The starting design was a 122-residue nanobody directed at a Rad60/SUMO-like domain-containing protein from Aphis gossypii, possibly a single domain of it. All structures and outcomes here were computational predictions, not experimental measurements.

Target sequence: MTEDKGEDATEYMNLKILGHDNSVTPFKIKKHALLIKCLKTYFKIIGLDRVSVIFSFDGHRIIKTDTPSSLEMKEGDVIEVFLRQIGG

Starting nanobody: QVQLQESGGGLVQAGGSLRLSCAVSGSISNILAIGWYRQAPGKQREFVASIRSGGRTFYRDSVKGRFTISRDNAKNTVYLQMNSLKPEDTAVYYCNADVSVGADSFNSEEYWGQGTQVTVSS

A model of the two together, with the target as the first chain:
Amino acid sequence: MTEDKGEDATEYMNLKILGHDNSVTPFKIKKHALLIKCLKTYFKIIGLDRVSVIFSFDGHRIIKTDTPSSLEMKEGDVIEVFLRQIGG
Amino acid sequence: QVQLQESGGGLVQAGGSLRLSCAVSGSISNILAIGWYRQAPGKQREFVASIRSGGRTFYRDSVKGRFTISRDNAKNTVYLQMNSLKPEDTAVYYCNADVSVGADSFNSEEYWGQGTQVTVSS
């Protein structure tokens, strides 16, 4: 996800999602905002059905309370996507 | 269901120390993380520290080096050791658990304790 044009975005971080298909999606998020909201939007956009998803940072599953700040993330850090098929 | 009970808050002079405890009971096998958050009057609740089921810990920058989160599995209790306390640390401290209800990242539930007051005088 490229940067939006908001120029007042102090405290924003630029992060990347490494998709299950090895695509890289940049996105911008405030450092105290919940990651799961942005990741839910990402999952909806990729349009896969009958799968479950784990988002991981540094080997740890991202949970509902995680923010870039609470995971001690740095500019340019990467969130990995792992999928598991849950139906036929 | 998970129940959380905080204790250990109180009044302390700047530079002093306190240890908060979060006793955890109920269905504890599915806990993904236990953490501490704090809220000062008129401010939003903010992250302080967390410990993951595998033992990895995370800290808010302003408390790194001063606060230590740890777990005693025999007592099902998570501790927050707070050293070198500053007036800015004054807040109600809440324990939080994130509990898995499914395999994917979207299927979890949050549980919160009632909070314990920490007051640091200058």

Numbering is sequential along each chain, not by an antibody scheme. The nanobody's CDR3 lay along a target strand, with Ser105 pairing backbone to backbone with target Val53 and Phe106 sitting in a hydrophobic pocket between that strand and a helix. CDR1, CDR2 and the framework covered the target's His60–Glu72 stretch, where binder Arg52 and Lys64 formed salt bridges with Asp66 and Glu72, respectively. Each round tested swaps in the nanobody against the best design so far, the incumbent.

## Round 1: F106L

Phe106 in CDR3 touched the target's pocket residues Ile36, Leu39, Lys40, Phe43, Val53 and Phe55. With leucine, the design was expected to be a weaker binder. No reliable pose emerged; the smaller side chain may have underfilled the pocket.

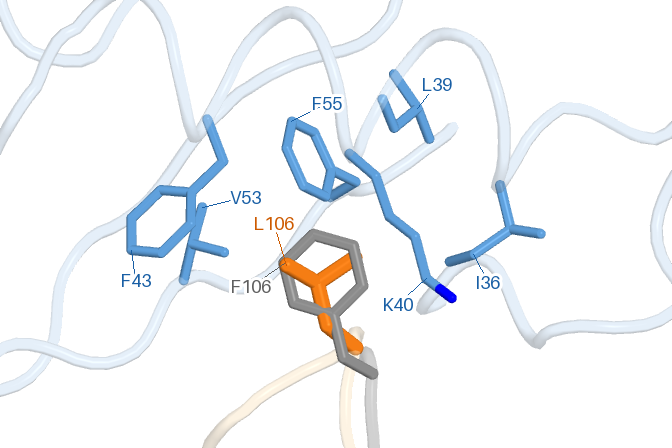
F106L with the old side chain in gray, the new one in orange, and target Ile36, Leu39, Lys40, Phe43, Val53 and Phe55 in blue. Throughout, dashed lines are the polar contacts of just the one model drawn; the text counts only contacts that most of the models share.

## Round 2: S108D

Ser108 in CDR3 hydrogen-bonded through its backbone to target Lys64. Aspartate was predicted to impair binding. The variant could not be placed with confidence, so the cause remained unclear.

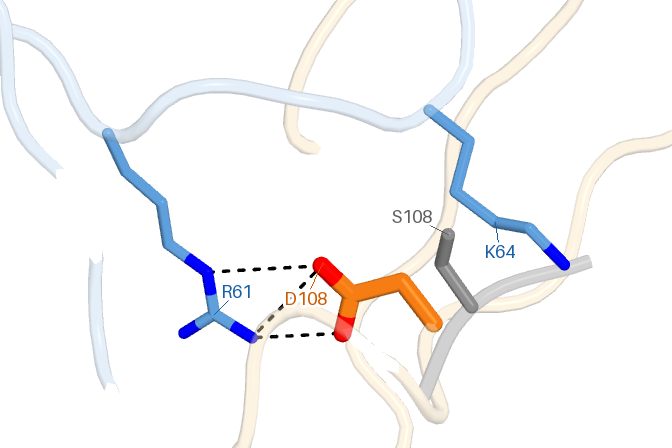
S108D beside target Arg61 and Lys64.

## Round 3: F106Y

This swap added a hydroxyl to the ring occupying the target's hydrophobic pocket. It was computed to be unfavorable, and the binding geometry became uncertain. Burying a polar tip among nonpolar side chains could have been costly.

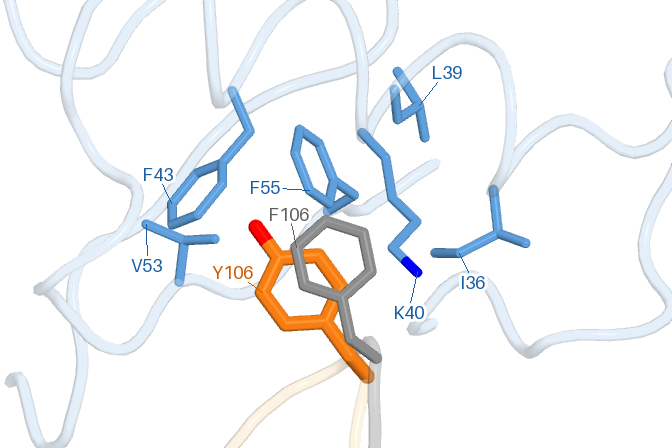
F106Y among target Ile36, Leu39, Lys40, Phe43, Val53 and Phe55.

## Round 4: Y59V+A103V+S108D

Tyr59 in CDR2 and Ala103 and Ser108 in CDR3 made backbone hydrogen bonds to target Glu72, Arg61 and Lys64, respectively. The swaps produced a large predicted loss, with no dependable pose. S108D alone had cost less, suggesting that one or both valines added to the damage.

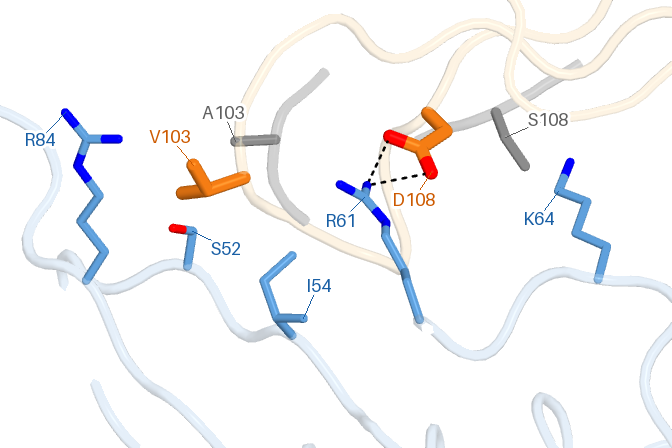
A103V and S108D near target Ser52, Ile54, Arg61, Lys64 and Arg84.

## Round 5: Y59I+S105W+S108R

Tyr59 and Ser108 bonded to target Glu72 and Lys64, while Ser105 paired with Val53 and hydrogen-bonded to the backbones of Phe55 and Ile62. The modelled interface deteriorated sharply, leaving no trustworthy placement. Tryptophan may have been too bulky for the serine's site, although no swap was isolated.

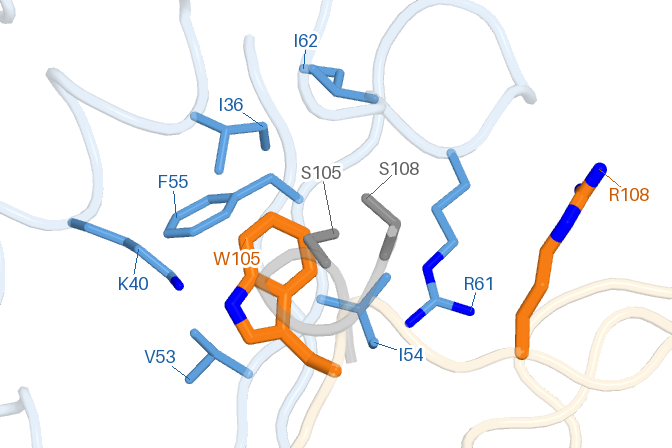
S105W and S108R with target Ile36, Lys40, Val53, Ile54, Phe55, Arg61 and Ile62.

## Round 6: S105D

Here Ser105, with its hydrogen bonds to the target backbone, was changed alone. The variant was expected to be a much weaker binder, and its pose was unresolved. The site probably needed a small, neutral side chain: unlike serine's hydroxyl, a carboxylate cannot donate a hydrogen bond and is costly to bury.

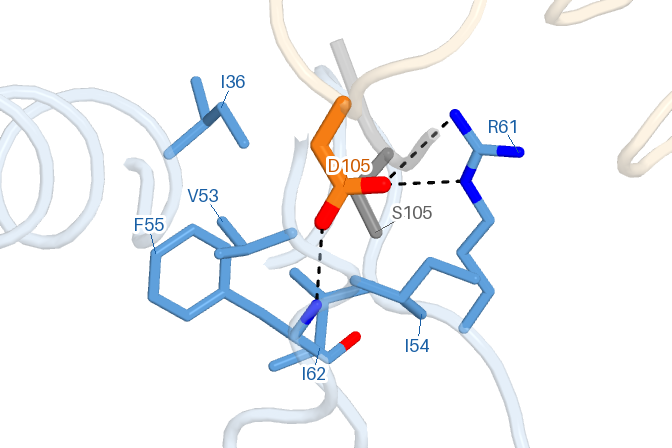
S105D among target Ile36, Val53, Ile54, Phe55, Arg61 and Ile62.

## Round 7: R56Y+A103F+F106W

Arg56 in CDR2 rested on target His60, Ala103 bonded through its backbone to Arg61, and Phe106 filled the pocket. The combination was predicted to improve binding and became the incumbent.

Tyr56 stayed on His60, now joined by binder Phe58. Phe103 kept the backbone bond and spread over target Ser52, Val53, Ile54 and Arg84, while Trp106 occupied the pocket without reaching Leu39. Broader coverage of the strand may have helped, but the credit could not be divided.

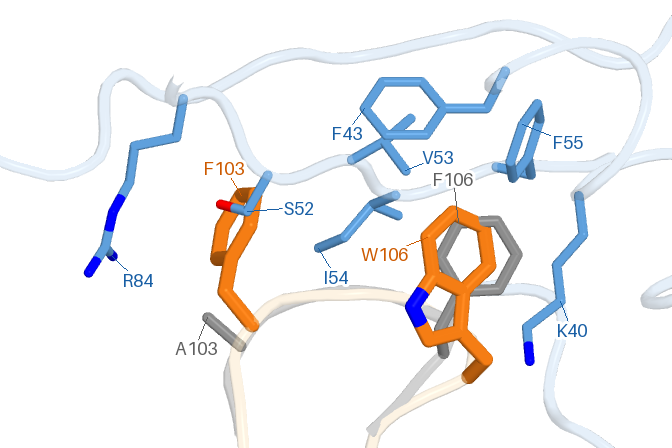
F106W and A103F with target Lys40, Phe43, Ser52, Val53, Ile54, Phe55 and Arg84.

## Round 8: S108D

The round 2 swap recurred in the new incumbent, where Ser108 still had its backbone bond to target Lys64. This time it gave a predicted gain and was carried forward.

Asp108 kept that bond and formed a salt bridge with target Arg61. CDR3 contacts shifted: Trp106 reached Leu39, and Asp98 and Asp104 bonded to Thr65 and Ser52, while Asp104 and Ser105 lost bonds to Val53 and Ile62. The round 7 swaps may have positioned the loop so that the charge could find a partner.

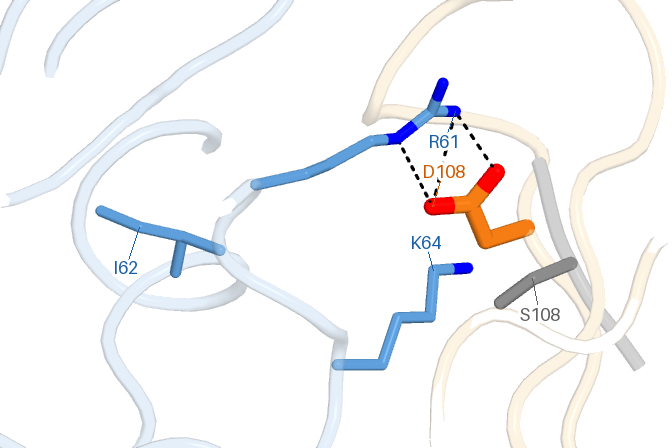
S108D with target Arg61, Ile62 and Lys64.

## Round 9: R52H

Arg52 in CDR2 lay against target Ile63 and formed a salt bridge with Asp66. Histidine was computed to be strongly unfavorable, and no convincing pose was found. Shorter and mostly uncharged, it probably could not sustain the bridge.

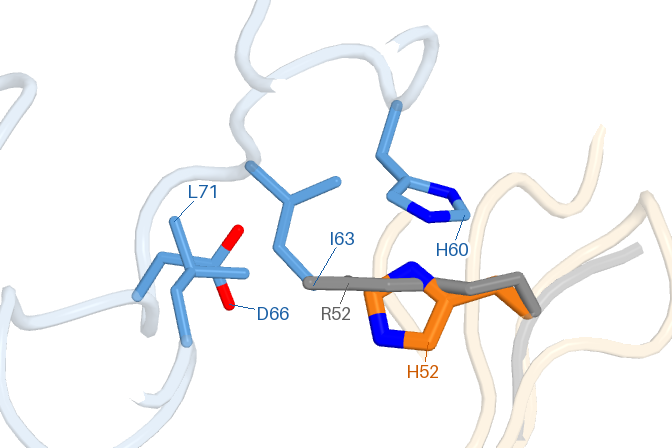
R52H laid onto the earlier design's pose, with target His60, Ile63, Asp66 and Leu71.

## Round 10: F58N

Phe58 in CDR2 covered target His60, Leu71 and Glu72. With asparagine the modelled interface deteriorated. Asn58 touched Ser70 and Leu71 and hydrogen-bonded to Glu72, but left His60. Binder Arg52 moved from Ile63 to His60, and Asp108 lost its bond to target Lys64. The new polar contacts apparently did not make up for the ring's broad surface.

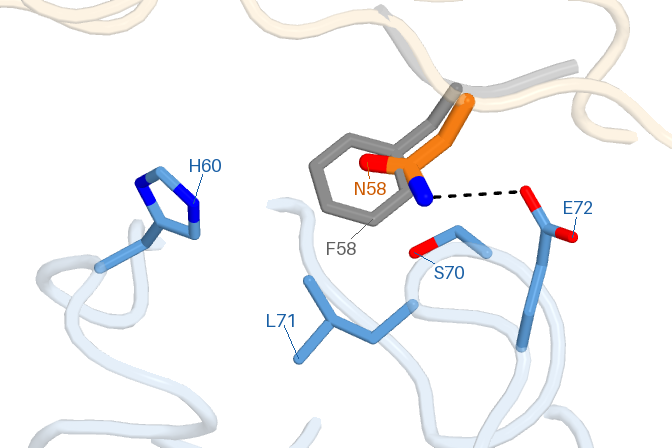
F58N with target His60, Ser70, Leu71 and Glu72.

## Round 11: S100D

Ser100 in CDR3 only grazed target Arg61. The aspartate variant was expected to be a stronger binder and took over as incumbent. Asp100 settled against Arg61 and formed salt bridges with it and with Arg84. Matching this basic patch likely outweighed the loss of Phe103's packing on Arg84 and Asp104's backbone bond to Arg61.

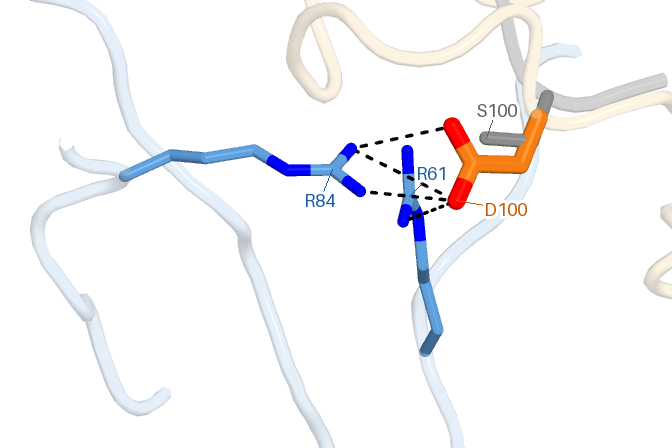
S100D with target Arg61 and Arg84.

## Round 12: Y56K+Y59L+N96L

Tyr56 lay on target His60, Tyr59 made its backbone bond to Glu72, and Asn96 in CDR3 brushed Thr65. The set was predicted to impair binding. Lys56 and Leu59 preserved the old contacts, and Leu96 packed against Thr65. However, binder Arg52, Asp104 and Ser105 lost contacts with Ile63, Ser52 and Phe55, respectively, so the cost may have been indirect.

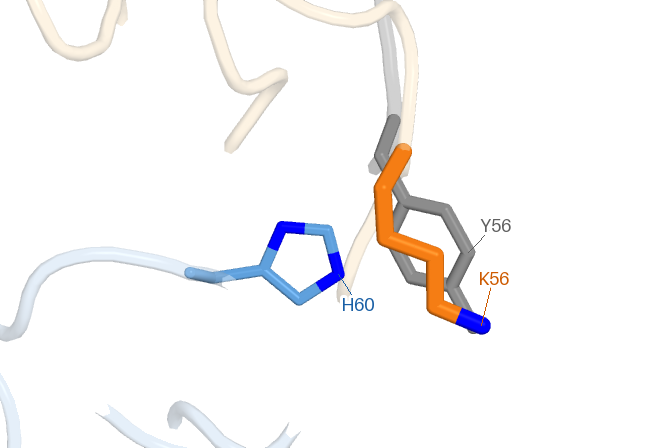
Y56K beside target His60.

## Round 13: L32N+G102N+F103R+W106F

Leu32 in CDR1 touched target Arg61 and Ile63. In CDR3, Gly102 skimmed Arg84, Phe103 bonded through its backbone to Arg84 and touched Ile86, and Trp106 sat in the pocket, hydrogen-bonded to target Val51 and Lys64. The swaps were computed to be favorable and were kept.

Phe106 regained Ile36 and retained the backbone bond to target Lys64, against which Asp108 now packed. Asn32 touched only Arg61, and Asn102 remained marginal. Arg103 lay against Arg84 despite their like charges, and Asp100 lost its bridge to that residue. These mixed changes did not clearly explain the result.

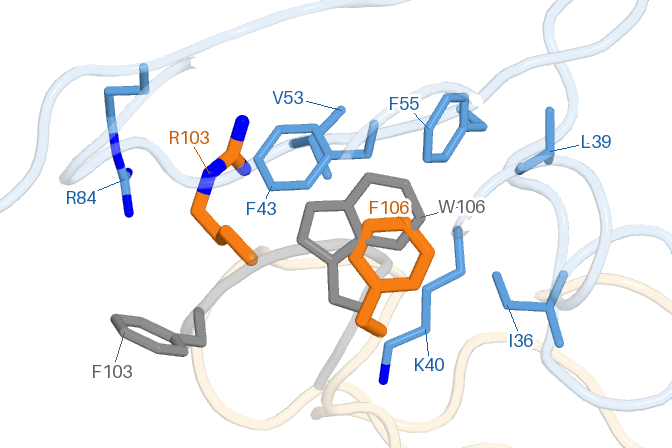
W106F and F103R with target Ile36, Leu39, Lys40, Phe43, Val53, Phe55 and Arg84.

## Round 14: Y56S

Tyr56 in CDR2 rested against target His60. Serine left predicted binding essentially unchanged, and the incumbent stayed. Ser56 scarcely reached His60, suggesting that this contact contributed little.

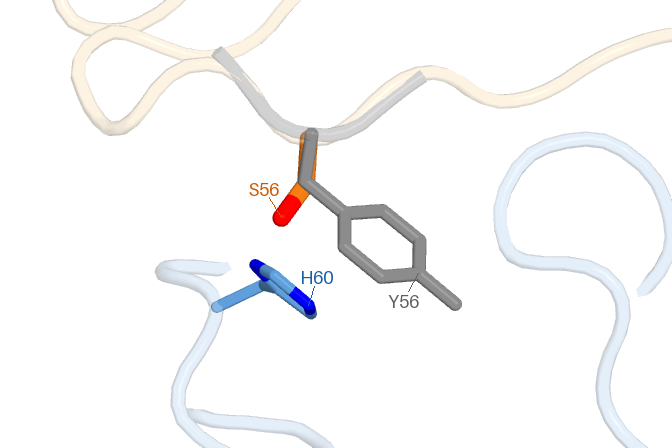
Y56S next to target His60.

## Round 15: R103A+D104N+S105D+N107L

Within CDR3, Arg103 touched target Arg84, Asp104 touched Ser52, Ser105 bonded to Val53 and Phe55, and Asn107 grazed Lys64. The result was a large predicted loss.

Ala103 made backbone bonds to Ser52 and Arg84, and Asp100 recovered its Arg84 bridge. But Asp105 no longer paired with the strand, Asn104 and Leu107 made little contact, and Phe106 lost its bond to target Lys64. Given round 6, S105D was the likeliest cause.

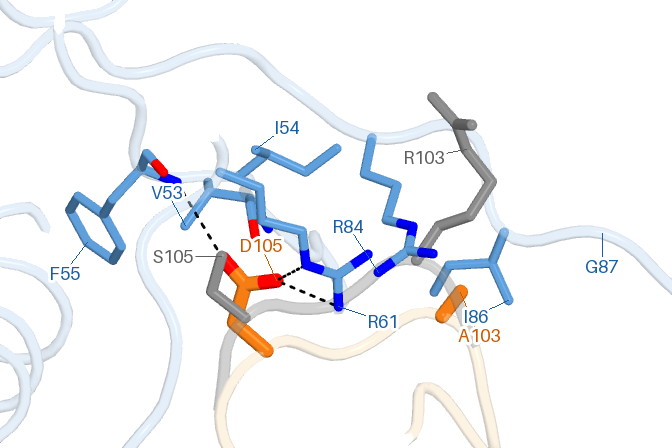
S105D and R103A with target Val53, Ile54, Phe55, Arg61, Arg84, Ile86 and Gly87.

## Round 16: F58Q+Y59H+R103L

Phe58 spanned target His60, Leu71 and Glu72, Tyr59 bonded to Glu72, and Arg103 adjoined Arg84. The variant was expected to be a weaker binder. Leu103 moved onto Ile54, removing the like-charge contact, but Gln58 left His60 and His59 lost the Glu72 bond. The CDR2 losses may have dominated, consistent with round 10.

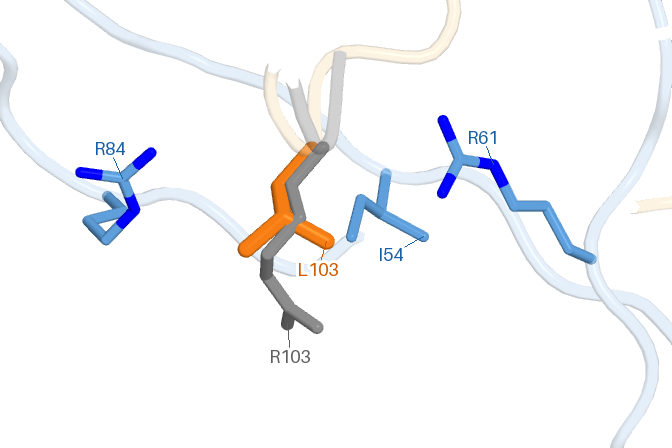
R103L with target Ile54, Arg61 and Arg84.

## Round 17: N32L

Asn32 in CDR1 touched target Arg61, and this swap restored the starting leucine. It was computed to be unfavorable. Leu32 reached Ile63 again, but binder Ala33 lost its own contact there. Asparagine may have let the loop sit closer, and it probably contributed to the predicted gain in round 13.

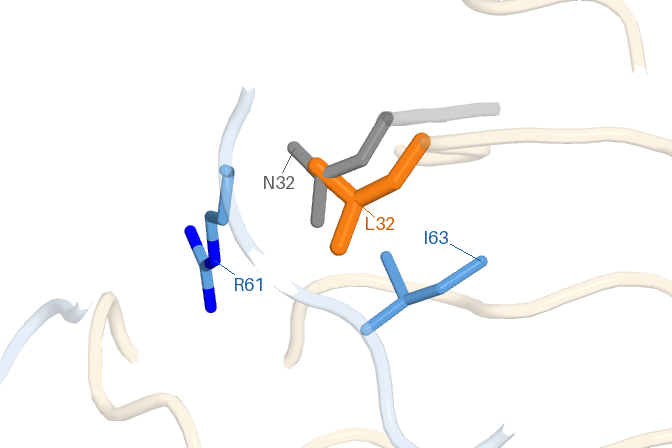
N32L with target Arg61 and Ile63.

## Round 18: F106V

Phe106 filled the pocket and made a backbone bond to target Lys64. With valine the modelled interface deteriorated. Val106 touched Ile36, Lys40 and Phe43 but lost Leu39, Val53, Phe55 and the backbone bond. Like leucine, it was probably too small for the cavity.

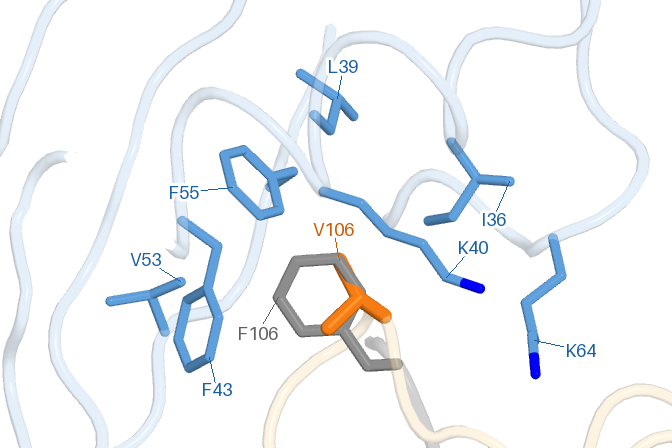
F106V with target Ile36, Leu39, Lys40, Phe43, Val53, Phe55 and Lys64.

## Final design and target preferences

The best design was that of round 13, carrying L32N+R56Y+S100D+G102N+A103R+S108D relative to the start. It was expected to be a much stronger binder than the starting nanobody, and its interface was modelled with confidence.

Final nanobody: QVQLQESGGGLVQAGGSLRLSCAVSGSISNINAIGWYRQAPGKQREFVASIRSGGYTFYRDSVKGRFTISRDNAKNTVYLQMNSLKPEDTAVYYCNADVDVNRDSFNDEEYWGQGTQVTVSS

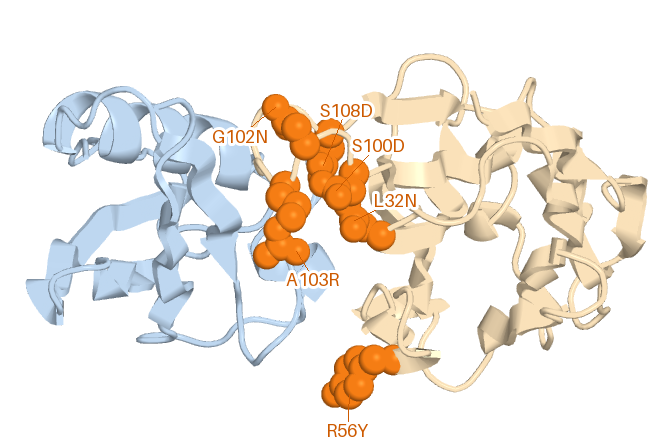
The whole final complex, with the target in pale blue, the binder in pale orange, and side chains that differ from the start as orange spheres.

The predictions favored a large, nonpolar aromatic side chain at binder position 106, filling the target pocket between Ile36, Phe43 and Phe55. Phenylalanine suited it, and tryptophan was accommodated in combination with other swaps. Next to it, they favored serine at 105, paired with the target strand at Val53. Aspartates at 100 and 108 complemented target Arg61, although the benefit at 108 depended on the surrounding design.

Outside CDR3, the models favored arginine at 52 for target Asp66, phenylalanine at 58 over His60, Leu71 and Glu72, and asparagine over leucine at 32. Position 56 appeared permissive, and swaps at 59, 102 and 103 were never isolated. The predictions argued against smaller aliphatic side chains or tyrosine at 106, negative charge and probably bulk at 105, histidine at 52, and small polar replacements for the ring at 58.